Designing a nanobody against a bacterial DNA methyltransferase

The target is a DNA (cytosine-5-)-methyltransferase from Eubacteriales, possibly just one domain of the enzyme. The site is a set of strands rich in aromatic and charged side chains, with an adjoining loop.

Target sequence: MLVAENVRGFDKLEKNAELFKVFLKNFYNAWGLEARETIKPISVKYVKEKGGNPYLRFDYEMYGKKEWLHVTGSGTWY

Starting nanobody (VHH), 118 residues: QVKLEESGGGLVQAGGSLRLSCAASGRTSSIKTVGWFRQTPGKERELVAAIFLRTGFPHYADSVKGRFTISRDNAKSTVYLQMNSLKPEDTAVYYCAAVDRDTDADYWGPGTQVTVSS

Backbone model:
Amino acid sequence: MLVAENVRGFDKLEKNAELFKVFLKNFYNAWGLEARETIKPISVKYVKEKGGNPYLRFDYEMYGKKEWLHVTGSGTWY
Amino acid sequence: QVKLEESGGGLVQAGGSLRLSCAASGRTSSIKTVGWFRQTPGKERELVAAIFLRTGFPHYADSVKGRFTISRDNAKSTVYLQMNSLKPEDTAVYYCAAVDRDTDADYWGPGTQVTVSS
Repeated sequence: MLVAENVRGFDKLEKNAELFKVFLKNFYNAWGLEARETIKPISVKYVKEKGGNPYLRFDYEMYGKKEWLHVTGSGTWY
Repeated sequence: QVKLEESGGGLVQAGGSLRLSCAASGRTSSIKTVGWFRQTPGKERELVAAIFLRTGFPHYADSVKGRFTISRDNAKSTVYLQMNSLKPEDTAVYYCAAVDRDTDADYWGPGTQVTVSS
């Protein structure tokens, strides 16, 4: 089980904290049992680039490899 | 630089199927994710499906789960979106996008129109 409040940068999300909580639960549950046990959250931050939609950047490890992804405002990720 | 080109769009009756292709060329080795987005006039692009290339893991928007399938052919540097049981609300311009592992740059294709008639 992953605890969103323990992820570095969670305290700075303000209104986006609930989006991240829902995302992290769904992300963890999207994986099979072996794979989800390898997930190690690193950090989360809000990103707003000019000309683009805002998103949360989530950095993590899976199978010992560093990864990151976009969390969209609707809670999908890519 | 990475270049993306979509193909396979067109007009189809409701209940029908289409397969979209996203062909990537150029320096593709650093691409970690390919996503399909769609957009209707006056709205923001929305994610439809994504595939994480290291694992082959797919992710779908709730509105398309069970109807759309994203897949890849690593040998051809191509990602597909199989769209089944199409509905009029699936009508949109479909874009593929590639996320570079090493930079913050996203690459976008020019888009392909999908029109689902009732």

All structures and binding effects here are predicted by computation, not measured in a laboratory. Numbering runs sequentially along each chain and follows no antibody scheme. Each round mutates the nanobody and compares it with the working design, the best so far.

1. Aspartate 106 to tyrosine replaces a CDR3 residue that grazes the target's His70 and Tyr78. How would you characterise the outcome? Predicted binding is greatly impaired. The variant cannot be placed on the target with confidence, perhaps because a bulky ring does not fit where the small acid sits.

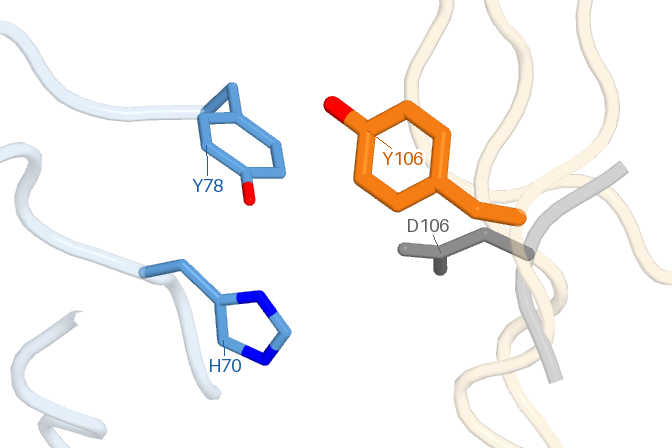
Aspartate 106 to tyrosine near the target's His70 and Tyr78, with the old side chain gray, the new one orange and target residues blue. The close-ups each come from a single predicted structure, whose polar contacts are dashed; the text follows the consensus of the predictions, so the two can differ.

2. In CDR1, Thr33 rests on the target's Tyr78, and in CDR2, Phe57 rests on its Trp31. Is threonine 33 to valine with phenylalanine 57 to tryptophan affinity-enhancing, reducing or neutral? Affinity-reducing, by prediction. No reliable pose emerges, so the lost hydroxyl and the larger ring cannot be judged separately.

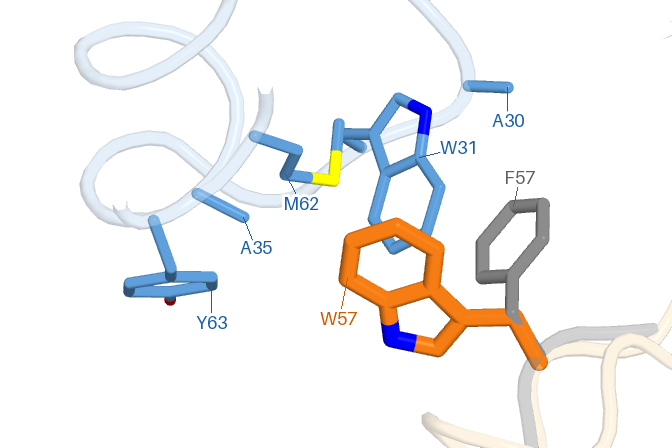
Phenylalanine 57 to tryptophan, overlaid on the earlier pose near the target's Trp31, Met62 and Tyr63.

3. Phe57 lies against the target's Trp31, while Asp104 in CDR3 forms a salt bridge with the target's Arg57. Phenylalanine 57 to isoleucine plus aspartate 104 to arginine: good idea or bad? Good idea; predicted affinity rises, and both mutations enter the working design. Ile57 makes no lasting contact. Arg104 packs on the target's Arg57 and Trp68, forms a salt bridge with its Asp59 and makes a backbone hydrogen bond to its His70. The nanobody's Arg54 loses a salt bridge to the target's Glu67, but framework Arg45 and Trp108 gain the target's Asn53, and Leu47 gains its Thr72. Arginine's reach looks useful, though this pair alone cannot assign credit.

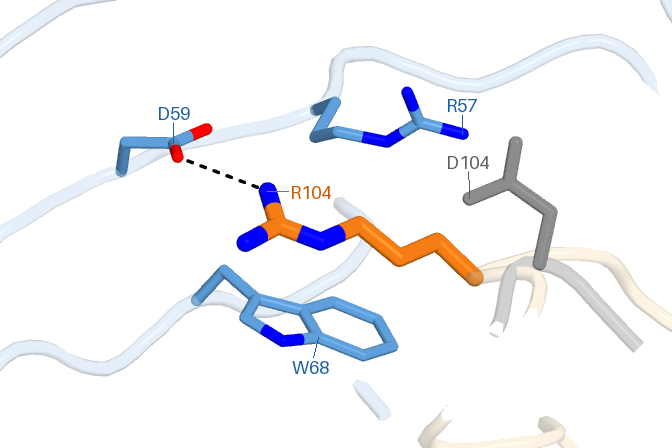
Aspartate 104 to arginine beside the target's Arg57, Asp59 and Trp68.

4. Phe52 in CDR2 packs against the target's Tyr78. Is phenylalanine 52 to tyrosine worth making? Probably not; binding is predicted to fall sharply. Tyr52 packs on and hydrogen-bonds to the target's Trp77, but the pose shifts, and the nanobody's Leu47, Ala50 and Arg104 each lose a packing contact. The cost may lie in that rearrangement more than in the hydroxyl itself.

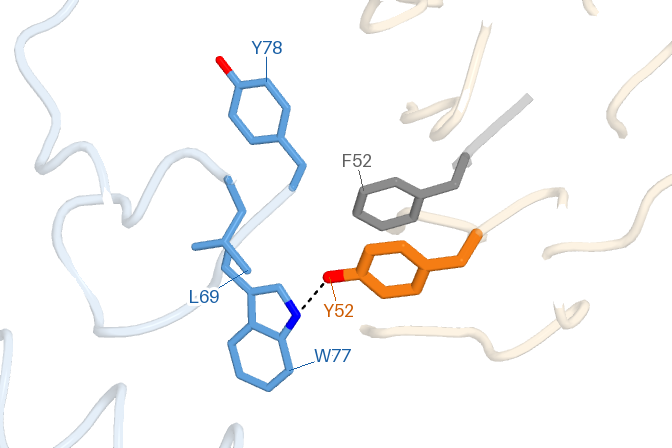
Phenylalanine 52 to tyrosine among the target's Leu69, Trp77 and Tyr78.

5. Arg104 touches the target's Arg57, Asp59, Trp68 and His70. What is the outcome of reverting arginine 104 to aspartate? Impaired binding is predicted, so arginine stays. Asp104 pairs with the target's Arg57 and still contacts Trp68 and His70, but the bridge to Asp59 is gone. The nanobody's Asp106 and Trp108 also lose contacts with the target's Glu49 and Asn53, respectively. This single mutation shows that arginine contributes on its own, probably by reaching the acid while lying along its neighbours.

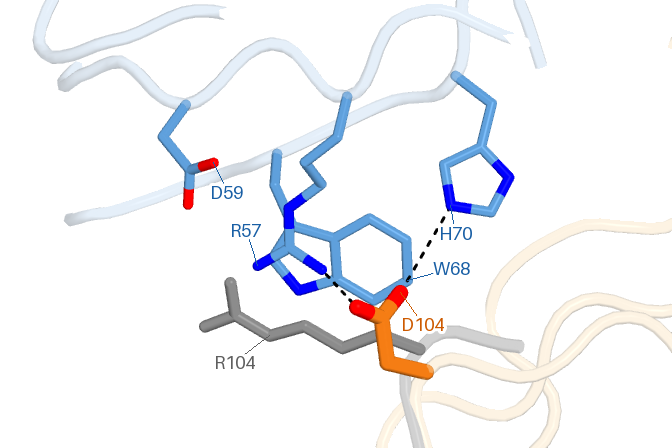
Arginine 104 to aspartate with the target's Arg57, Asp59, Trp68 and His70.

6. Arg101 in CDR3 only brushes the target's Trp68. Which category fits arginine 101 to threonine? Strongly affinity-reducing, as modelled. Thr101 has no consistent partner, the pose moves, and the nanobody's Trp108 leaves the target's Asn53. So faint an original contact hardly explains the loss; arginine may help shape the loop.

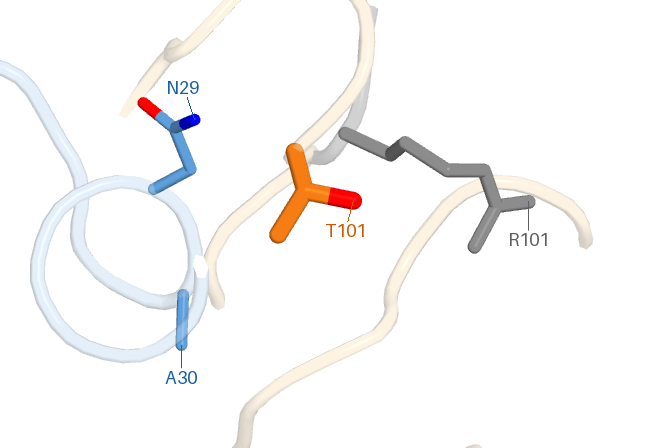
Arginine 101 to threonine near the target's Asn29 and Ala30, with the old binder overlaid on the new pose.

7. Ala105 in CDR3 just reaches the target's Glu49. Is alanine 105 to lysine a good idea or a bad one? A good one: computed affinity rises, and the working design takes up the lysine. Lys105 packs against that glutamate. Its length probably closes a gap, and its positive charge suits an acidic neighbour, although no salt bridge is seen.

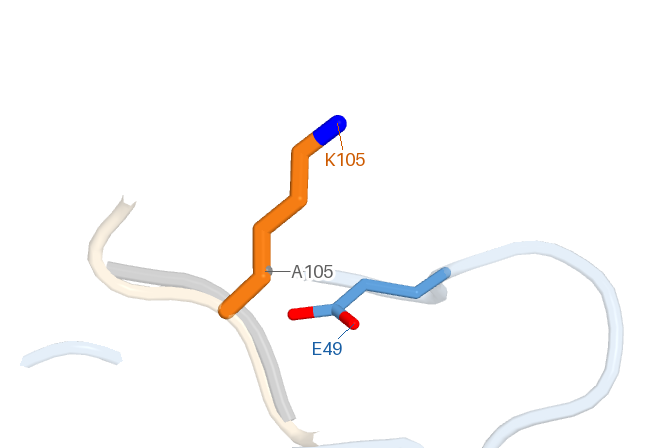
Alanine 105 to lysine next to the target's Glu49.

8. Phe52 packs on the target's Tyr78. Asp106 now does too, hydrogen-bonding to the target's His70 and Tyr78 and making a backbone hydrogen bond to its Glu49, despite their like charges. Would phenylalanine 52 to glutamate with aspartate 106 to tryptophan pay off? Probably not; a steep drop in binding is predicted, with no trustworthy pose. A charge against an aromatic surface or a large ring in a polar niche could each be responsible.

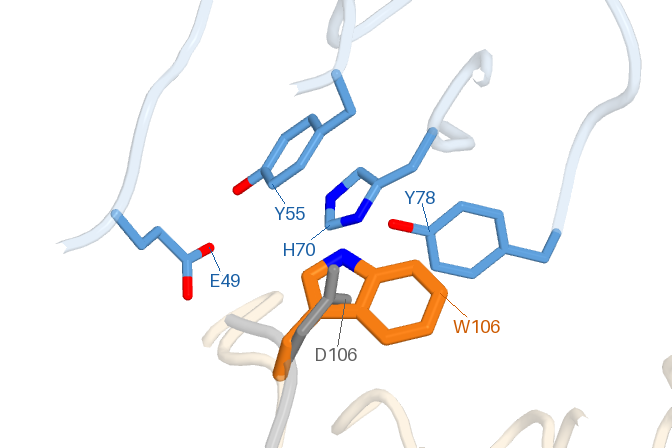
Aspartate 106 to tryptophan, overlaid on the earlier pose among the target's Glu49, Tyr55, His70 and Tyr78.

9. Asp100 in CDR3 makes only glancing contact with the target's Trp68. How does aspartate 100 to glycine affect binding? It is severely impaired in the prediction, which settles on no dependable pose. The contacts do not explain this, but glycine's flexibility may loosen the loop.

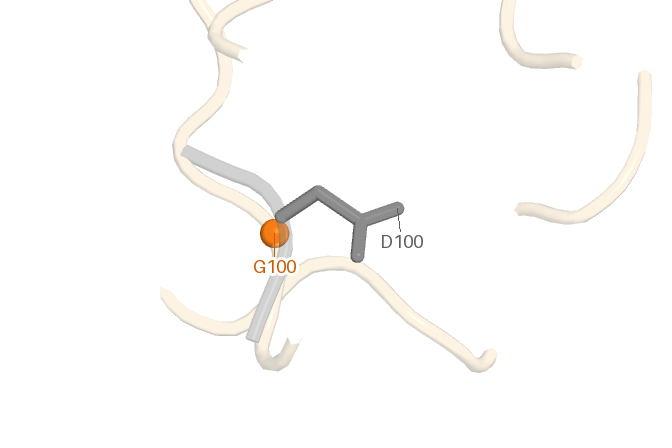
Aspartate 100 to glycine, overlaid on the earlier pose, with no target residue near enough to draw.

10. Phe52 still lies against the target's Tyr78. With Lys105 in the nanobody, does phenylalanine 52 to tyrosine enhance affinity, reduce it or leave it alone? It is predicted to be about neutral, and phenylalanine stays. Tyr52 only skims the target's Trp77 and Tyr78. Set beside round 4, this suggests that tyrosine's cost depends on the surrounding design and pose; neither round shows a benefit.

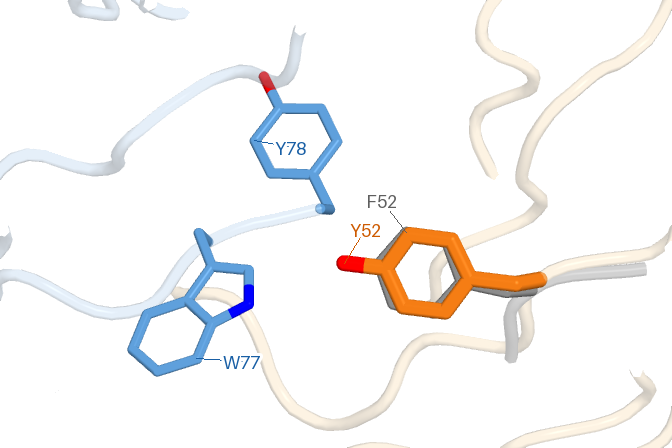
Phenylalanine 52 to tyrosine beside the target's Trp77 and Tyr78.

11. The nanobody's His59, in CDR2, packs on the target's Trp77. Histidine 59 to tyrosine: good idea or bad? Neither, really. Predicted binding holds steady, and histidine is kept. Tyr59 rests on the target's Thr76 instead, apparently trading one contact for another of similar worth.

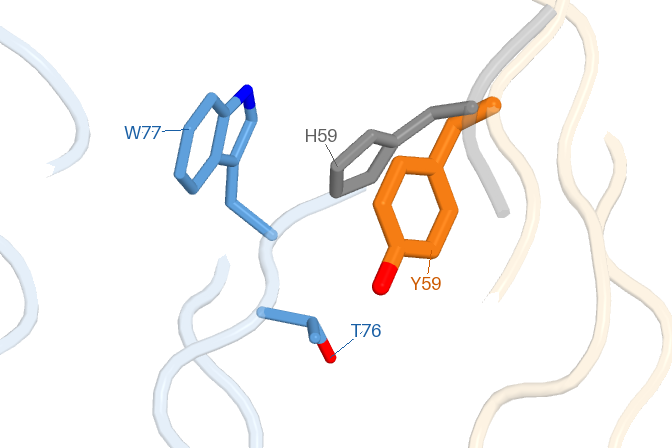
Histidine 59 to tyrosine beside the target's Thr76 and Trp77.

12. The nanobody's His59 leans on the target's Trp77, and Arg104 bridges to the target's Asp59 while packing on its Arg57 and Trp68. Is histidine 59 to leucine with arginine 104 to tryptophan worth it? Probably not; much weaker binding is expected. Leu59 keeps the packing, and Trp104 keeps both its packing and the backbone bond to the target's His70. The salt bridge disappears and is a plausible cause, though leucine may share the blame.

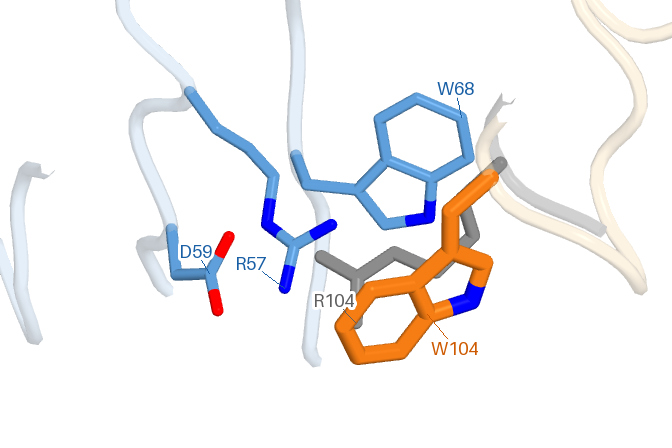
Arginine 104 to tryptophan with the target's Arg57, Asp59 and Trp68.

13. Arg104 spans the target's Arg57, Asp59, Trp68 and His70, while Asp106 bonds to its Glu49, His70 and Tyr78. What outcome follows from arginine 104 to alanine with aspartate 106 to asparagine? Modelled binding is impaired. Ala104 retains only Trp68, and Asn106 holds Glu49 and Tyr78 but not His70. The nanobody's Leu47 and Phe52 gain packing, while Lys105 and Trp108 lose theirs. Removing two like-charge pairings apparently cannot make up for the lost contacts.

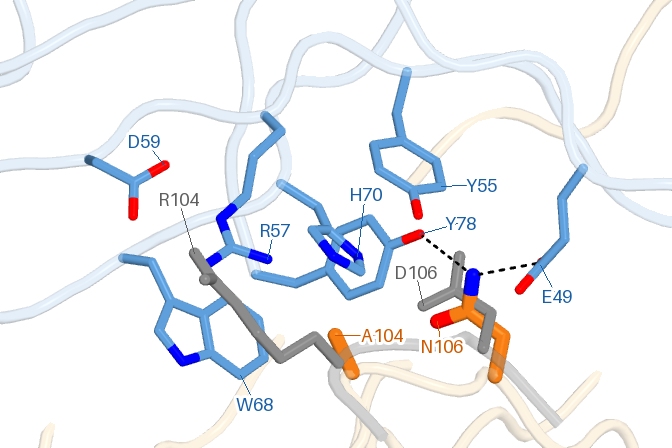
Arginine 104 to alanine and aspartate 106 to asparagine amid the target's Glu49, Arg57, Asp59, Trp68, His70 and Tyr78.

14. Phe52 and Asp106 both touch the target's Tyr78, and Asp106 also bonds to its Glu49 and His70. How would you categorise phenylalanine 52 to isoleucine with aspartate 106 to threonine? Heavily affinity-reducing, by prediction. Ile52 finds no stable contact, and Thr106 keeps bonds to Glu49 and Tyr78 but loses His70. Framework Glu44, Arg45 and Trp108 lose packing on the target's Asn53–Pro54 loop. Either shorter-reaching replacement could weaken the hold around Tyr78.

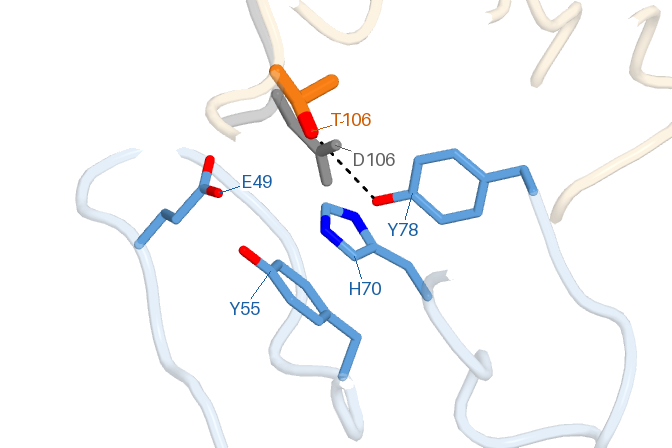
Aspartate 106 to threonine among the target's Glu49, Tyr55, His70 and Tyr78.

15. Asp100 grazes the target's Trp68, and Asp106 links its Glu49, His70 and Tyr78. Is aspartate 100 to threonine with aspartate 106 to tyrosine a good or bad idea? Bad; predicted binding drops steeply, and the pose is uncertain. Tyr106 alone does similar damage in round 1, so this says little about Thr100.

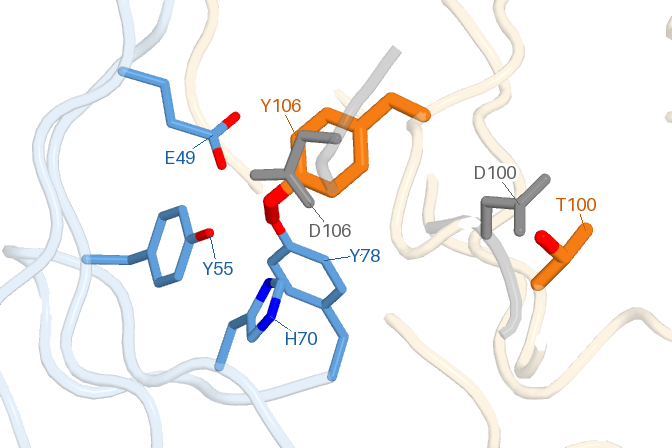
Aspartate 100 to threonine and aspartate 106 to tyrosine, with the target's Glu49, Tyr55, His70 and Tyr78.

16. Val99 in CDR3 packs against the target's Trp68 and Tyr78. Is valine 99 to tryptophan worthwhile? Probably not; binding is predicted to fall a long way. No convincing pose is found, suggesting that the space by these two rings fits a compact hydrophobic side chain but not an indole.

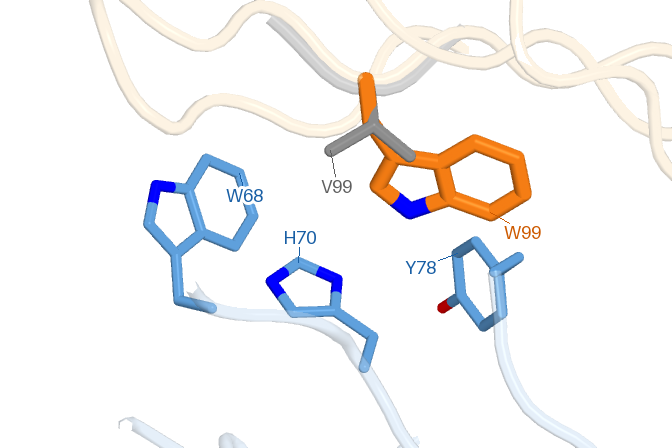
Valine 99 to tryptophan, overlaid on the earlier pose by the target's Trp68, His70 and Tyr78.

17. Ala50 in CDR2 lightly touches the target's Tyr78, to which Asp106 hydrogen-bonds, as it does to the target's His70. How does binding respond to alanine 50 to lysine with aspartate 106 to asparagine? It is badly impaired in the model, and no pose can be trusted. Asn106 allows a pose in round 13, so suspicion falls on a long, charged lysine crowding Tyr78, though it is not tested alone.

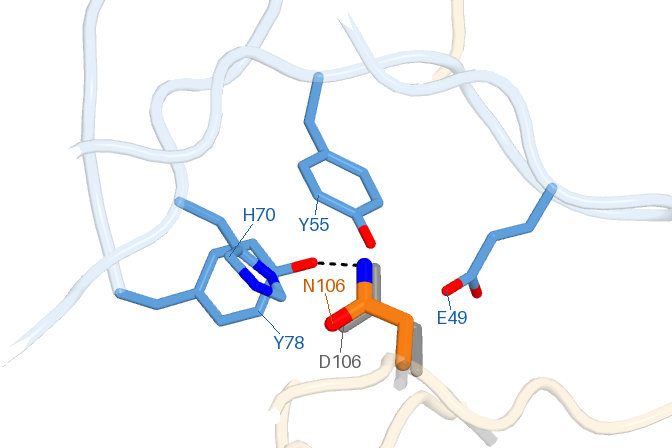
Aspartate 106 to asparagine near the target's Glu49, Tyr55, His70 and Tyr78.

18. Arg104 pairs with the target's Asp59, and Lys105 lies along its Glu49. Is arginine 104 to aspartate with lysine 105 to arginine enhancing, reducing or neutral? The predicted affinity is greatly reduced. Asp104 bridges to the target's Arg57 and packs on Trp68 but lacks the Asp59 and His70 contacts, while Arg105 scarcely meets Glu49. The reversion is already costly in round 5, and looser packing at 105 may add to it.

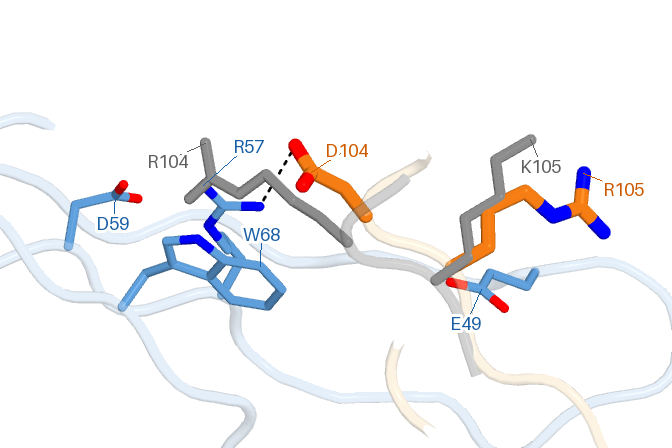
Arginine 104 to aspartate and lysine 105 to arginine with the target's Glu49, Arg57, Asp59 and Trp68.

The best design is the one from round 7, carrying phenylalanine 57 to isoleucine, aspartate 104 to arginine and alanine 105 to lysine. It is predicted to bind far better than the starting nanobody, with moderate confidence in the interface.

Final sequence: QVKLEESGGGLVQAGGSLRLSCAASGRTSSIKTVGWFRQTPGKERELVAAIFLRTGIPHYADSVKGRFTISRDNAKSTVYLQMNSLKPEDTAVYYCAAVDRDTRKDYWGPGTQVTVSS

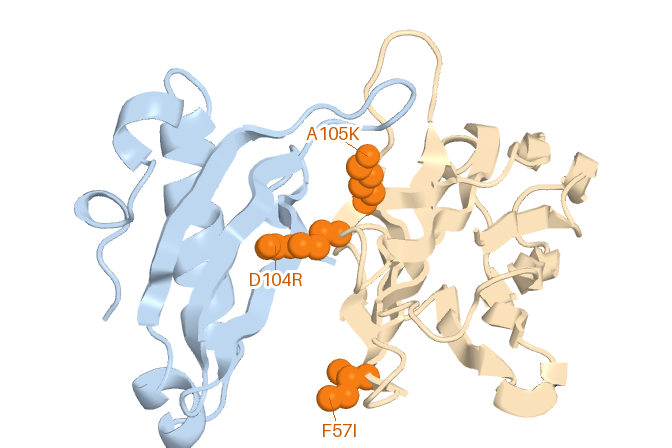
The whole final complex, with the target pale blue, the binder pale orange and side chains that differ from the start as orange spheres.

What does this target want from a binder? The predictions favor close packing around its Tyr78, supplied by the nanobody's Thr33, Phe37, Leu47, Phe52 and a compact Val99, with Lys32 and Val99 against the target's Trp68. Phenylalanine is the safest choice at nanobody position 52, while position 59 accepts histidine or tyrosine. Framework Glu44, Arg45 and Trp108 cover the target's Asn53–Pro54 loop.

In CDR3, they favor long, positive side chains at 104 and 105: arginine to reach the target's Asp59, even with its Arg57 close by, and lysine against its Glu49. Position 106 does best as a small aspartate that hydrogen-bonds to the target's His70 and Tyr78. The predictions argue against bulky rings at 99 or 106 and, less directly, against charges at 50 or 52. They also advise keeping Asp100 and Arg101, which hardly touch the target yet are costly to replace in the variants tried.